Q: A phenylalanine sits on a helical face of this STAS/SEC14 domain-containing protein from Pontibacter, among valines, leucines and charged side chains. That face is the site for a nanobody, with both chains numbered sequentially.

The target is: MKLHSDGLCELEYDAATDILTARWLQSKTSTLAELSYTMQVLLDTIRNYDIKRLLIDAHEDVEGVSDVEYVDLNVEFAKKLVQTRLQKIARLGNPNHNRENFIEALAEDLLAQPTTLVAFQNFTDERSAIQWLLHD

The starting binder is: QVKLQQSGGGLVQPGGSLRLSCAASESIFSVYFVGWYRQAPGNQRELVATILNTGKKFYADSVKGRFTISRDNAKNTVYLQMNNLEPGDTAVYYCNLFRWNLNGEAARYWGQGTQVTVSS

Structure prediction before any mutation:
């Protein structure tokens, strides 16, 4: 069931698996304000539907924001995510993009804290990510 | 407020080496991760290398195997060792301290910048 589509991101929910998929679309001219808005829509969706399993498909490169802006945006997003009832987050990144490699490492560091109740893992293959989300 | 003082840099021939330093005015242990960014004329500031607060290191693909980030916690200093320099490494280099936690405000601090020029 598609819950949101805005040209930057599509949100699709599978009630059978309780997986929300957030797919970033090809974005060549995104502004910081546009990305911030779409990330807030994702957070609101997670809260409103009490989502437990999130798949972030981030294999498309995000342009129009600096590396500094992108890091700060992702840090603030992670802080808000851990304030939800999420249990697992799987991320599909693009290993050919320098910025995405850093965001992967940053997310691992941010979410590895002993008090964090959210499990996080990076993947390059969607099937493996879904299998991990469904198992422990 | 943390202040950052950079040193090092300069003009070097292709294949040469430089070591950049960034000294912090306060202890940077456990609550900050550190990075080096660079900005060439006409470009935006890009991430070059970072050490996360767990000690994990990351390098941009363009510098992997040639650059090494390290820190000396006793001196509150971060280093970037740059080997086998290429003309494409010419830029102003900035050190960056970034603090975050899940329940607090993020804080970011920049050094003043250090010019690195690789030219024959």
């Amino acid at each position: 069931m598609k819950l949101h589509s805005d040209g930057l991101c599509e949100l699709e929910y599978d009630a059978a698996t309780d997986i929300l998929t957030a797919r970033w679309l090809q974005s060549k001219t995104s502004t910081l304000a546009e990305l911030s808005y779409t990330m807030q829509v994702l957070l609101d969706t997670i809260r409103n539907y009490d989502i437990k399993r999130l798949l972030i498909d981030a294999h498309e490169d995000v342009e129009g924001v600096s590396d500094v802006e992108y890091v700060d945006l992702n840090v603030e997003f992670a802080k808000k995510l851990v304030q939800t009832r999420l249990q697992k987050i799987a991320r599909l990144g693009n290993p050919n993009h320098n910025r995405e490699n850093f965001i992967e490492a940053l997310a691992e560091d941010l979410l590895a804290q002993p008090t964090t109740l959210v499990a996080f893992q990076n993947f390059t293959d969607e099937r493996s990510a879904i299998q991990w989300l469904l198992h422990d | 407020q943390v202040k950052l003082q950079q040193s090092g840099g300069g003009l070097v021939q292709p294949g040469g080496s430089l070591r950049l330093s960034c000294a912090a005015s306060e202890s940077i242990f456990s609550v900050y991760f550190v990075g080096w960014y660079r900005q060439a004329p006409g470009n935006q500031r890009e991430l070059v290398a970072t050490i996360l607060n767990t000690g994990k290191k990351f390098y941009a693909d363009s510098v992997k195997g040639r650059f090494t980030i390290s820190r000396d916690n006793a001196k509150n200093t971060v280093y970037l060792q740059m080997n086998n320099l290429e003309p494409g490494d010419t830029a102003v280099y900035y050190c960056n301290l970034f603090r975050w936690n899940l329940n607090g405000e993020a804080a970011r601090y920049w050094g003043q910048g250090t010019q690195v020029t690789v030219s024959s």

How do they meet?

A: The structures and binding effects here all come from computation, and none is a laboratory measurement. That phenylalanine, target Phe102, lies against binder Leu47, Thr50 and Phe58. The binder's CDR2 loop reaches target Glu108 and Asp109, its CDR3 loop covers the helix bearing target Asp72, Val75 and Lys79, and its framework rests against target Val68. This starting binder is the current lead.

Q: What does F33V+L102R do to the binder?

A: Predicted affinity falls. Binder Phe33 normally touches target Leu106, and binder Leu102 lies against target Lys79 and Val82. The mutant has no reliable placement, so lost hydrophobic contact is only a plausible explanation.

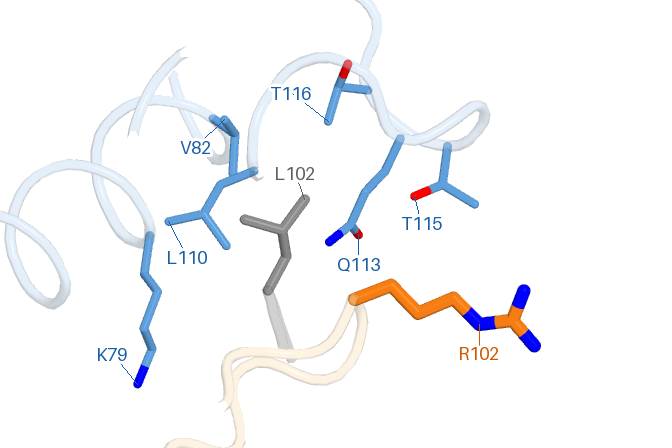
L102R is shown with the old side chain gray, the new one orange and target residues, including Lys79 and Val82, blue. Each close-up shows one of several predicted models, with close polar atoms joined by dashes; only those that persist from model to model count as bonds in the text.

Q: And K56W+F98L?

A: It underperforms in silico, with no dependable pose. Tryptophan cannot form binder Lys56's salt bridge to target Glu108, and leucine may cover target Val75 less well than binder Phe98 does.

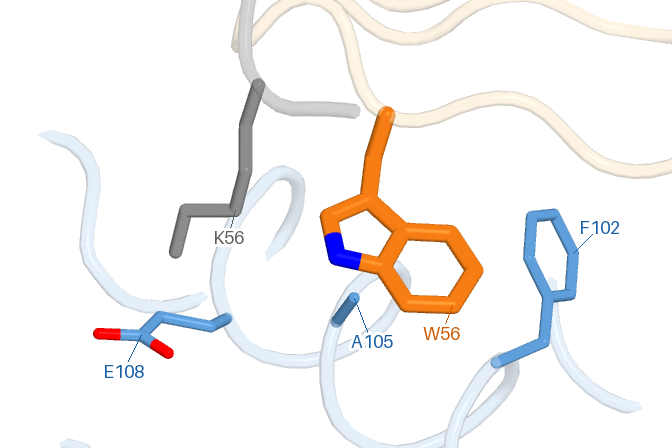
K56W is shown near target Phe102, Ala105 and Glu108.

Q: How does L52T+L102F compare?

A: Predicted affinity is about level, so the current lead stays. Binder Thr52 keeps leucine's contact with target Asp109 but loses target Ala105 and Leu106. The binder's new Phe102 keeps target Val82 and trades target Lys79 for Gln113, while binder Leu47 adds packing against target Asp67. Gains and losses may cancel.

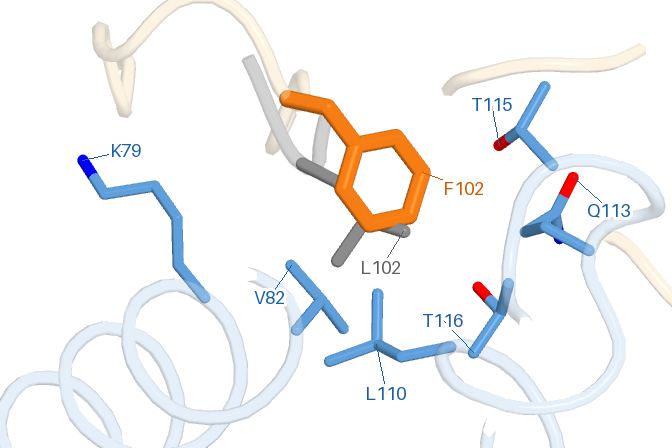
L102F is shown near target Lys79, Val82 and Gln113.

Q: What about F33H+L52D?

A: Predicted affinity falls steeply, and the binding geometry is uncertain. Both original side chains touch target Leu106, and both replacements are more polar. Binder Asp52 would also bring a negative charge beside target Asp109, which probably repels it.

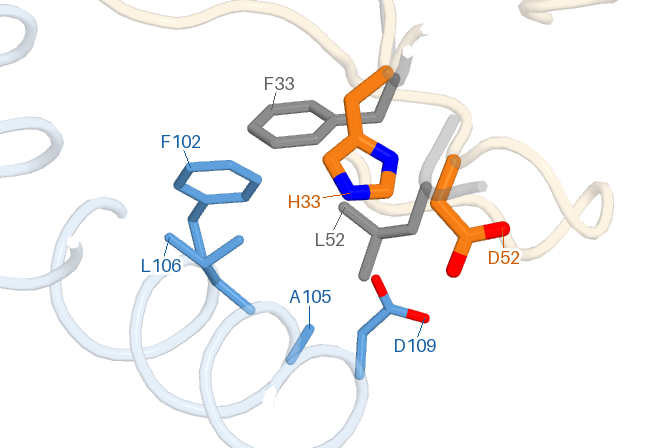
L52D and F33H are overlaid on the earlier pose near target Leu106 and Asp109.

Q: What happens with F98N+L102N?

A: There is a large decrease in predicted affinity. The original CDR3 residues cover target Val75, Lys79 and Val82. No trustworthy pose emerges, but small polar amides seem poor partners for valines and the hydrocarbon stem of a lysine.

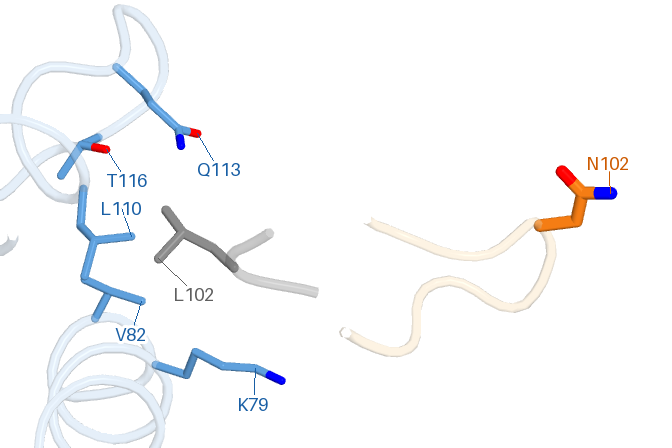
L102N is overlaid on the earlier pose near target Lys79 and Val82.

Q: And F98N+N101Q+L102P?

A: This mutant underperforms heavily in silico and cannot be placed reliably. Binder Asn101 only grazes target Lys79, so the likelier costs are removing the same hydrophobic side chains and constraining the loop with proline.

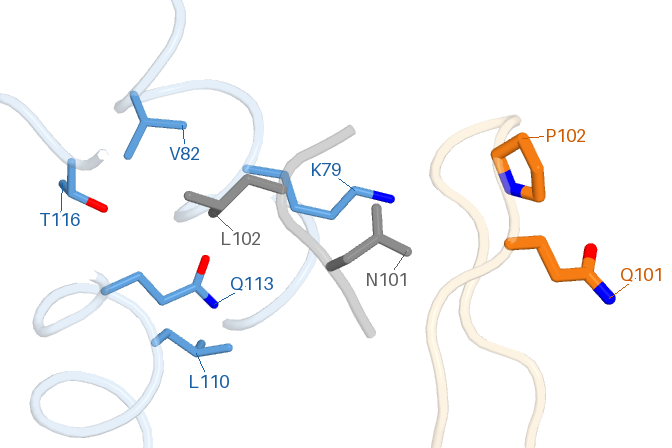
L102P and N101Q are overlaid on the earlier pose near target Lys79 and Val82.

Q: What does T54S+W100F give?

A: Predicted affinity rises, and this becomes the current lead. Binder Ser54 keeps threonine's hydrogen bond to target Asp109. Binder Phe100 touches target Val75, Lys79 and Leu110, as tryptophan does, and binder Phe33 gains target Val71. Smaller side chains may let the surfaces settle together, though such similar contacts explain little.

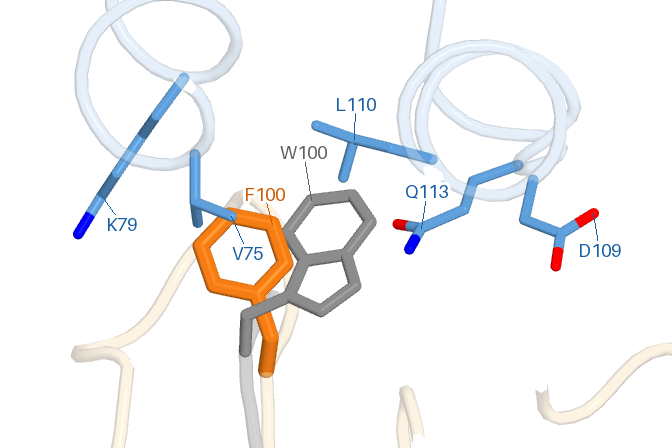
W100F is shown near target Val75, Lys79 and Leu110.

Q: From there, how does T50N+L52Q fare?

A: Predicted affinity decreases sharply. Binder Asn50 still meets target Phe102. However, binder Leu52 spans target Phe102, Ala105, Leu106 and Asp109, and glutamine retains only Ala105, suggesting a poor match to this largely nonpolar patch. Further away, binder Leu102 loses target Leu110 and binder Arg108 loses target Val68.

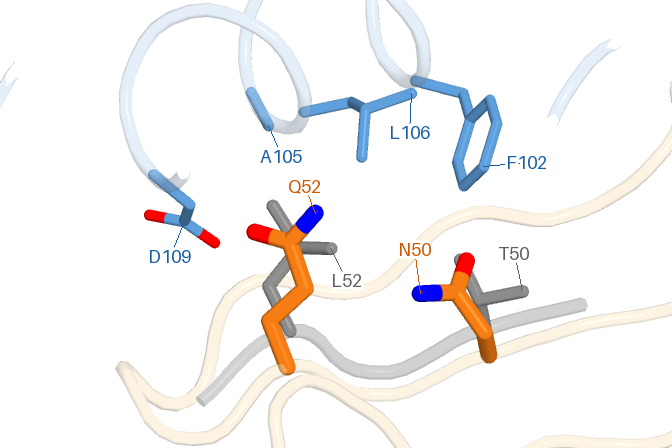
L52Q and T50N are shown near target Phe102, Ala105 and Leu106.

Q: What about F98Y+A106I?

A: It outperforms the current lead in silico and takes its place. Binder Tyr98 keeps target Val75, adds target Val71 and hydrogen-bonds to target Asp72. A ring tipped with a hydroxyl seems suited to valines bordered by an acid. Binder Ala106 only brushes target Glu76, whereas isoleucine rests against target Val75, Glu76 and Lys79. Contacts also shift elsewhere, including a new backbone hydrogen bond from binder Asn53 to target Asp109, so neither replacement earns sole credit.

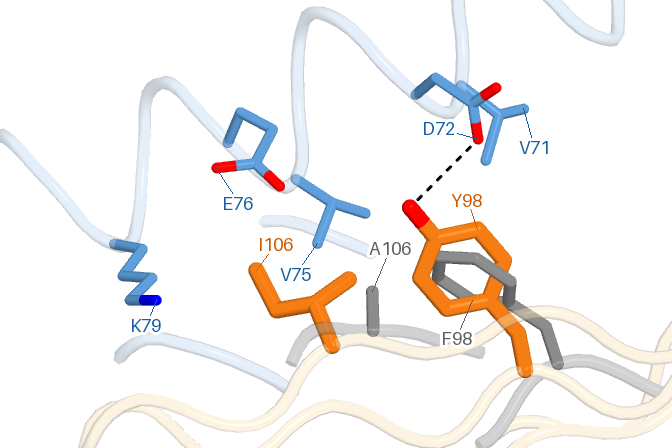
F98Y and A106I are shown near target Val71, Asp72, Val75, Glu76 and Lys79.

Q: And T50I+Y59H+Y98W?

A: Predicted affinity falls a long way. Binder Ile50 keeps target Phe102, while His59 gives up the binder's faint touch on target Asn98. Binder Trp98 still covers target Val71 and Val75 but lacks the hydrogen bond to target Asp72. That may contribute, along with lost packing at target Ser66, Val82 and Asn98.

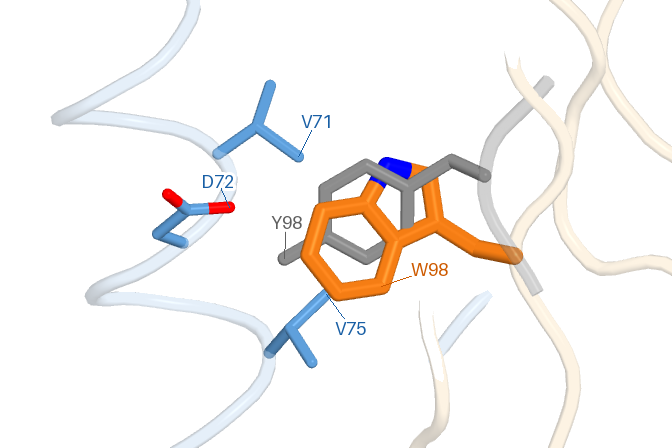
Y98W is shown near target Val71, Asp72 and Val75.

Q: What comes of L102W+G104E?

A: Predicted affinity is essentially unchanged, and neither replacement is kept. Binder Trp102 touches target Lys79 and Thr116 as well as leucine's partner, target Val82. Binder Glu104 makes the same backbone hydrogen bond to target Lys79 as glycine. Extra contact here brings no evident reward.

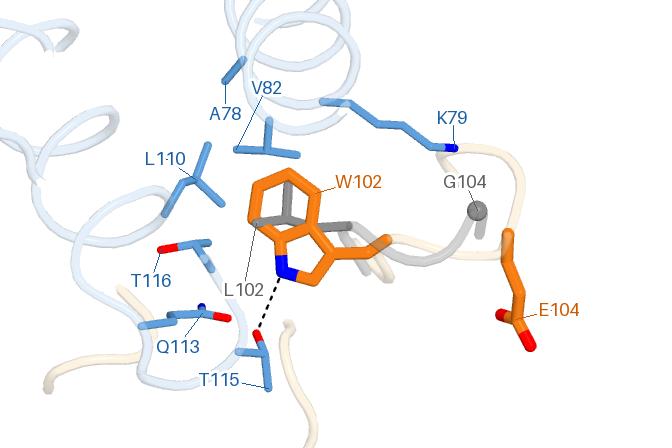
L102W and G104E are shown near target Lys79, Val82 and Thr116.

Q: How about F58H+Y98F?

A: Predicted affinity decreases. Binder His58 keeps target Phe102 and adds target Ala105, but binder Phe98 holds only target Val75, losing target Val71 and the bond to Asp72. This supports a role for the tyrosine hydroxyl without isolating it.

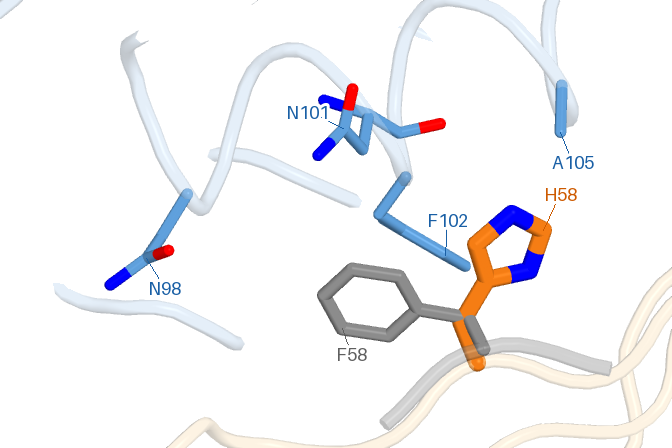
F58H is shown near target Asn101, Phe102 and Ala105.

Q: And Y59K+Y98W?

A: It underperforms by a wide margin in silico, and its pose is unresolved. Binder Tyr59 has little contact to lose, just a brush with target Asn98. Removing binder Tyr98's bond to target Asp72 is a plausible cause, but both Trp98 mutants also alter position 59, so the effects cannot be separated.

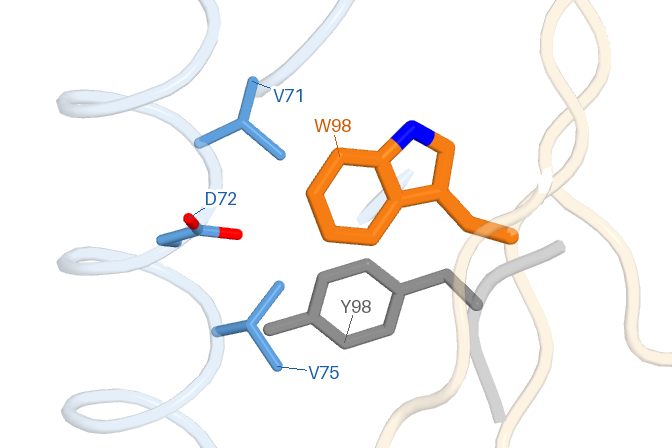
Y98W is shown beside target Val71, Asp72 and Val75.

Q: What does Y98K+R108N do?

A: Predicted affinity falls greatly. In the current lead, target Asp72 receives a hydrogen bond from binder Tyr98 and a salt bridge from binder Arg108. Lysine might in principle pair with that acid, but it offers no ring for the neighbouring valines, and no convincing arrangement appears.

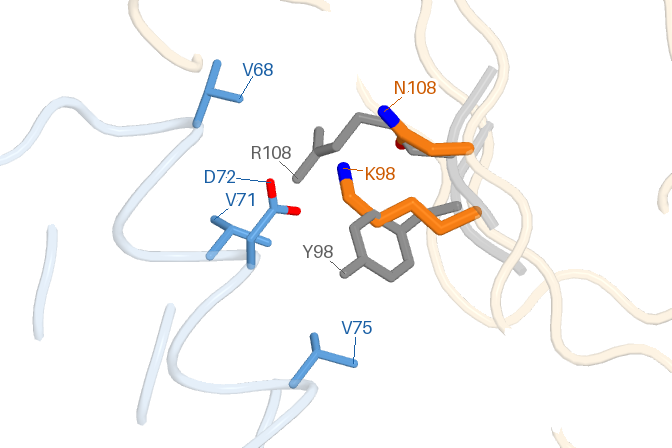
Y98K and R108N are overlaid on the earlier pose near target Val71, Asp72 and Val75.

Q: What about S54T+I106L+R108F?

A: The decrease in predicted affinity is large, with no settled pose. The first two replacements are conservative, at binder positions facing target Asp109 and target Val75, Glu76 and Lys79, respectively. Phenylalanine cannot reproduce binder Arg108's salt bridge to target Asp72, making it the likeliest cause.

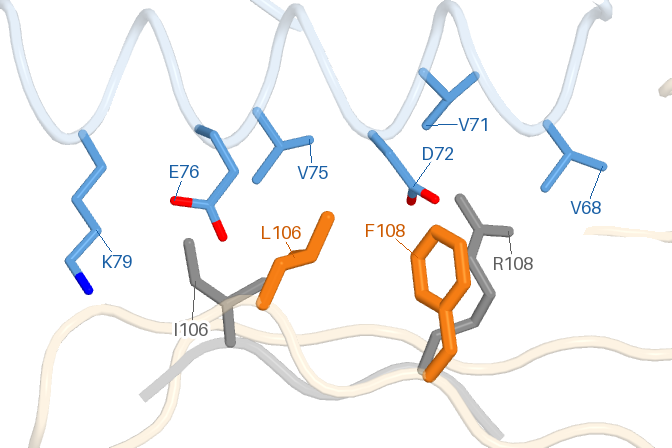
I106L and R108F are overlaid on the earlier pose near target Asp72, Val75 and Lys79.

Q: How does Y32R+F58N+I106S fare?

A: Predicted affinity increases, making this the current lead. Binder Tyr32 has no lasting target contact, but arginine forms a salt bridge with target Asp109 and a hydrogen bond to its backbone. Binder Asn58 keeps target Phe102 and adds a hydrogen bond to the backbone of target Asn101. Binder Ser106 exchanges isoleucine's packing for a hydrogen bond to target Lys79.

Elsewhere, the binder gains packing at target Asp67 and Val68 and loses some at target Asn98 and Leu106, along with binder Asn53's backbone bond. The new polar pairings may outweigh those losses, though their separate contributions are unknown.

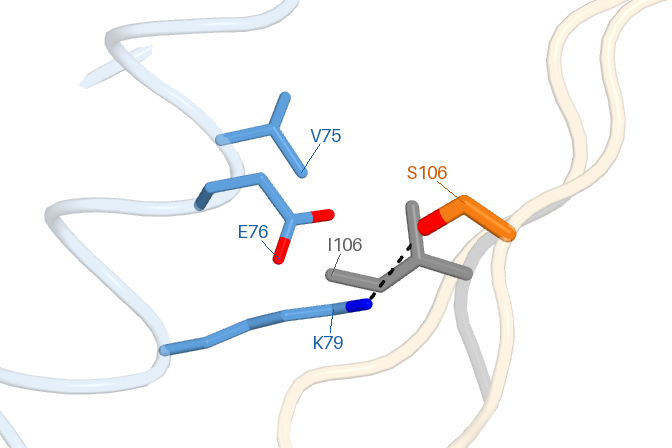
I106S is shown near target Val75, Glu76 and Lys79.

Q: And Y98N+L102I+G104L?

A: Predicted affinity falls sharply. Binder Asn98 loses tyrosine's hold on target Val71, Asp72 and Val75. Binder Ile102 keeps target Ala78, Lys79 and Val82 while trading target Leu110 for Gln113 and Thr116, and binder Leu104 preserves the backbone bond to target Lys79. The new contacts apparently cannot make up for the missing ring.

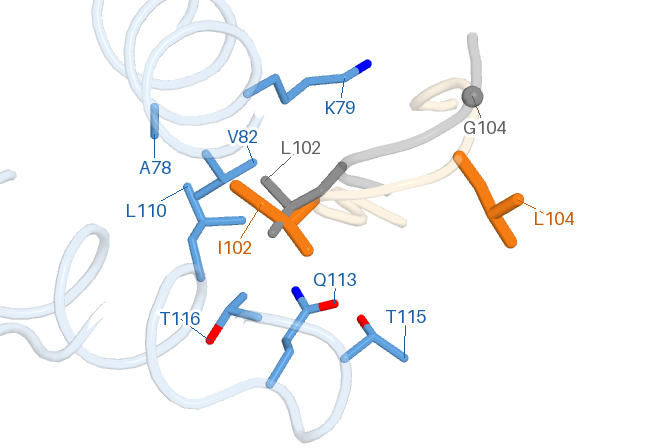
L102I and G104L are shown near target Lys79, Val82 and Gln113.

Q: What happens with L102P+S106G?

A: It strongly underperforms in silico. Binder Pro102 loses leucine's contacts with target Ala78, Lys79, Val82 and Leu110, and binder Gly106 merely skims target Lys79 where serine bonds to it. Even unchanged binder Tyr98 loses target Val71 and Asp72, suggesting that the altered backbone disturbs more of CDR3.

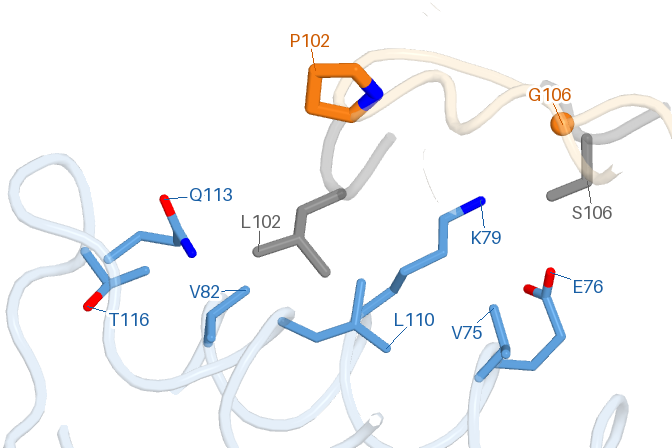
L102P and S106G are shown near target Lys79, Val82 and Leu110.

Q: Which design is best overall?

A: The one carrying Y32R+T54S+F58N+F98Y+W100F+A106S relative to the start. It far outperforms the starting binder in silico, and its interface is predicted with confidence.

Its sequence is: QVKLQQSGGGLVQPGGSLRLSCAASESIFSVRFVGWYRQAPGNQRELVATILNSGKKNYADSVKGRFTISRDNAKNTVYLQMNNLEPGDTAVYYCNLYRFNLNGESARYWGQGTQVTVSS

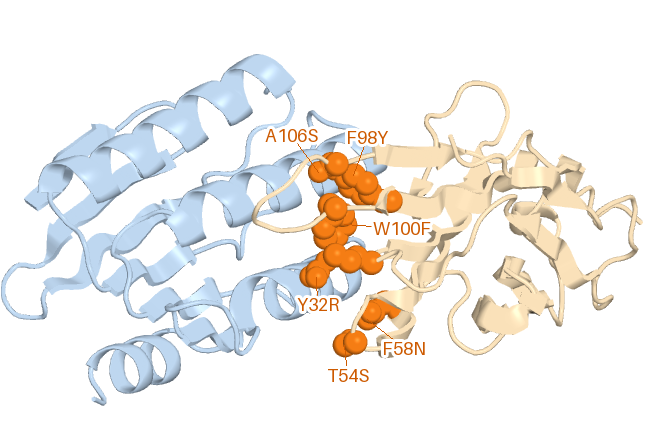
The final complex is shown with the target pale blue, the binder pale orange and side chains that differ from the start as orange spheres.

Q: What does this target want from a binder?

A: The predictions favor hydrophobic cover for its helices, with polar partners for its charged residues. Every mutant combines replacements, so preferences at single positions remain inferences.

In CDR3, they favor binder Tyr98 over target Val71 and Val75, joining binder Arg108 in holding target Asp72. Binder Phe100 covers target Val75 and Leu110. Binder position 102 suits a hydrophobic side chain near target Val82, with no evident gain from going larger than leucine, while binder Ser106 and the Gly104 backbone bond to target Lys79.

Along the other helix, they favor nonpolar binder Leu52 against target Ala105 and Leu106, with positive binder Arg32 and small, polar Ser54 beside target Asp109. Binder Leu47, Thr50, Asn58 and Ala60 surround target Phe102, and the framework aromatics Tyr37 and Trp110 cover target Val68.

The predictions disfavor mutants that replace binder Tyr98 or Arg108, put aspartate or glutamine at binder position 52, or put proline, asparagine or arginine at binder position 102.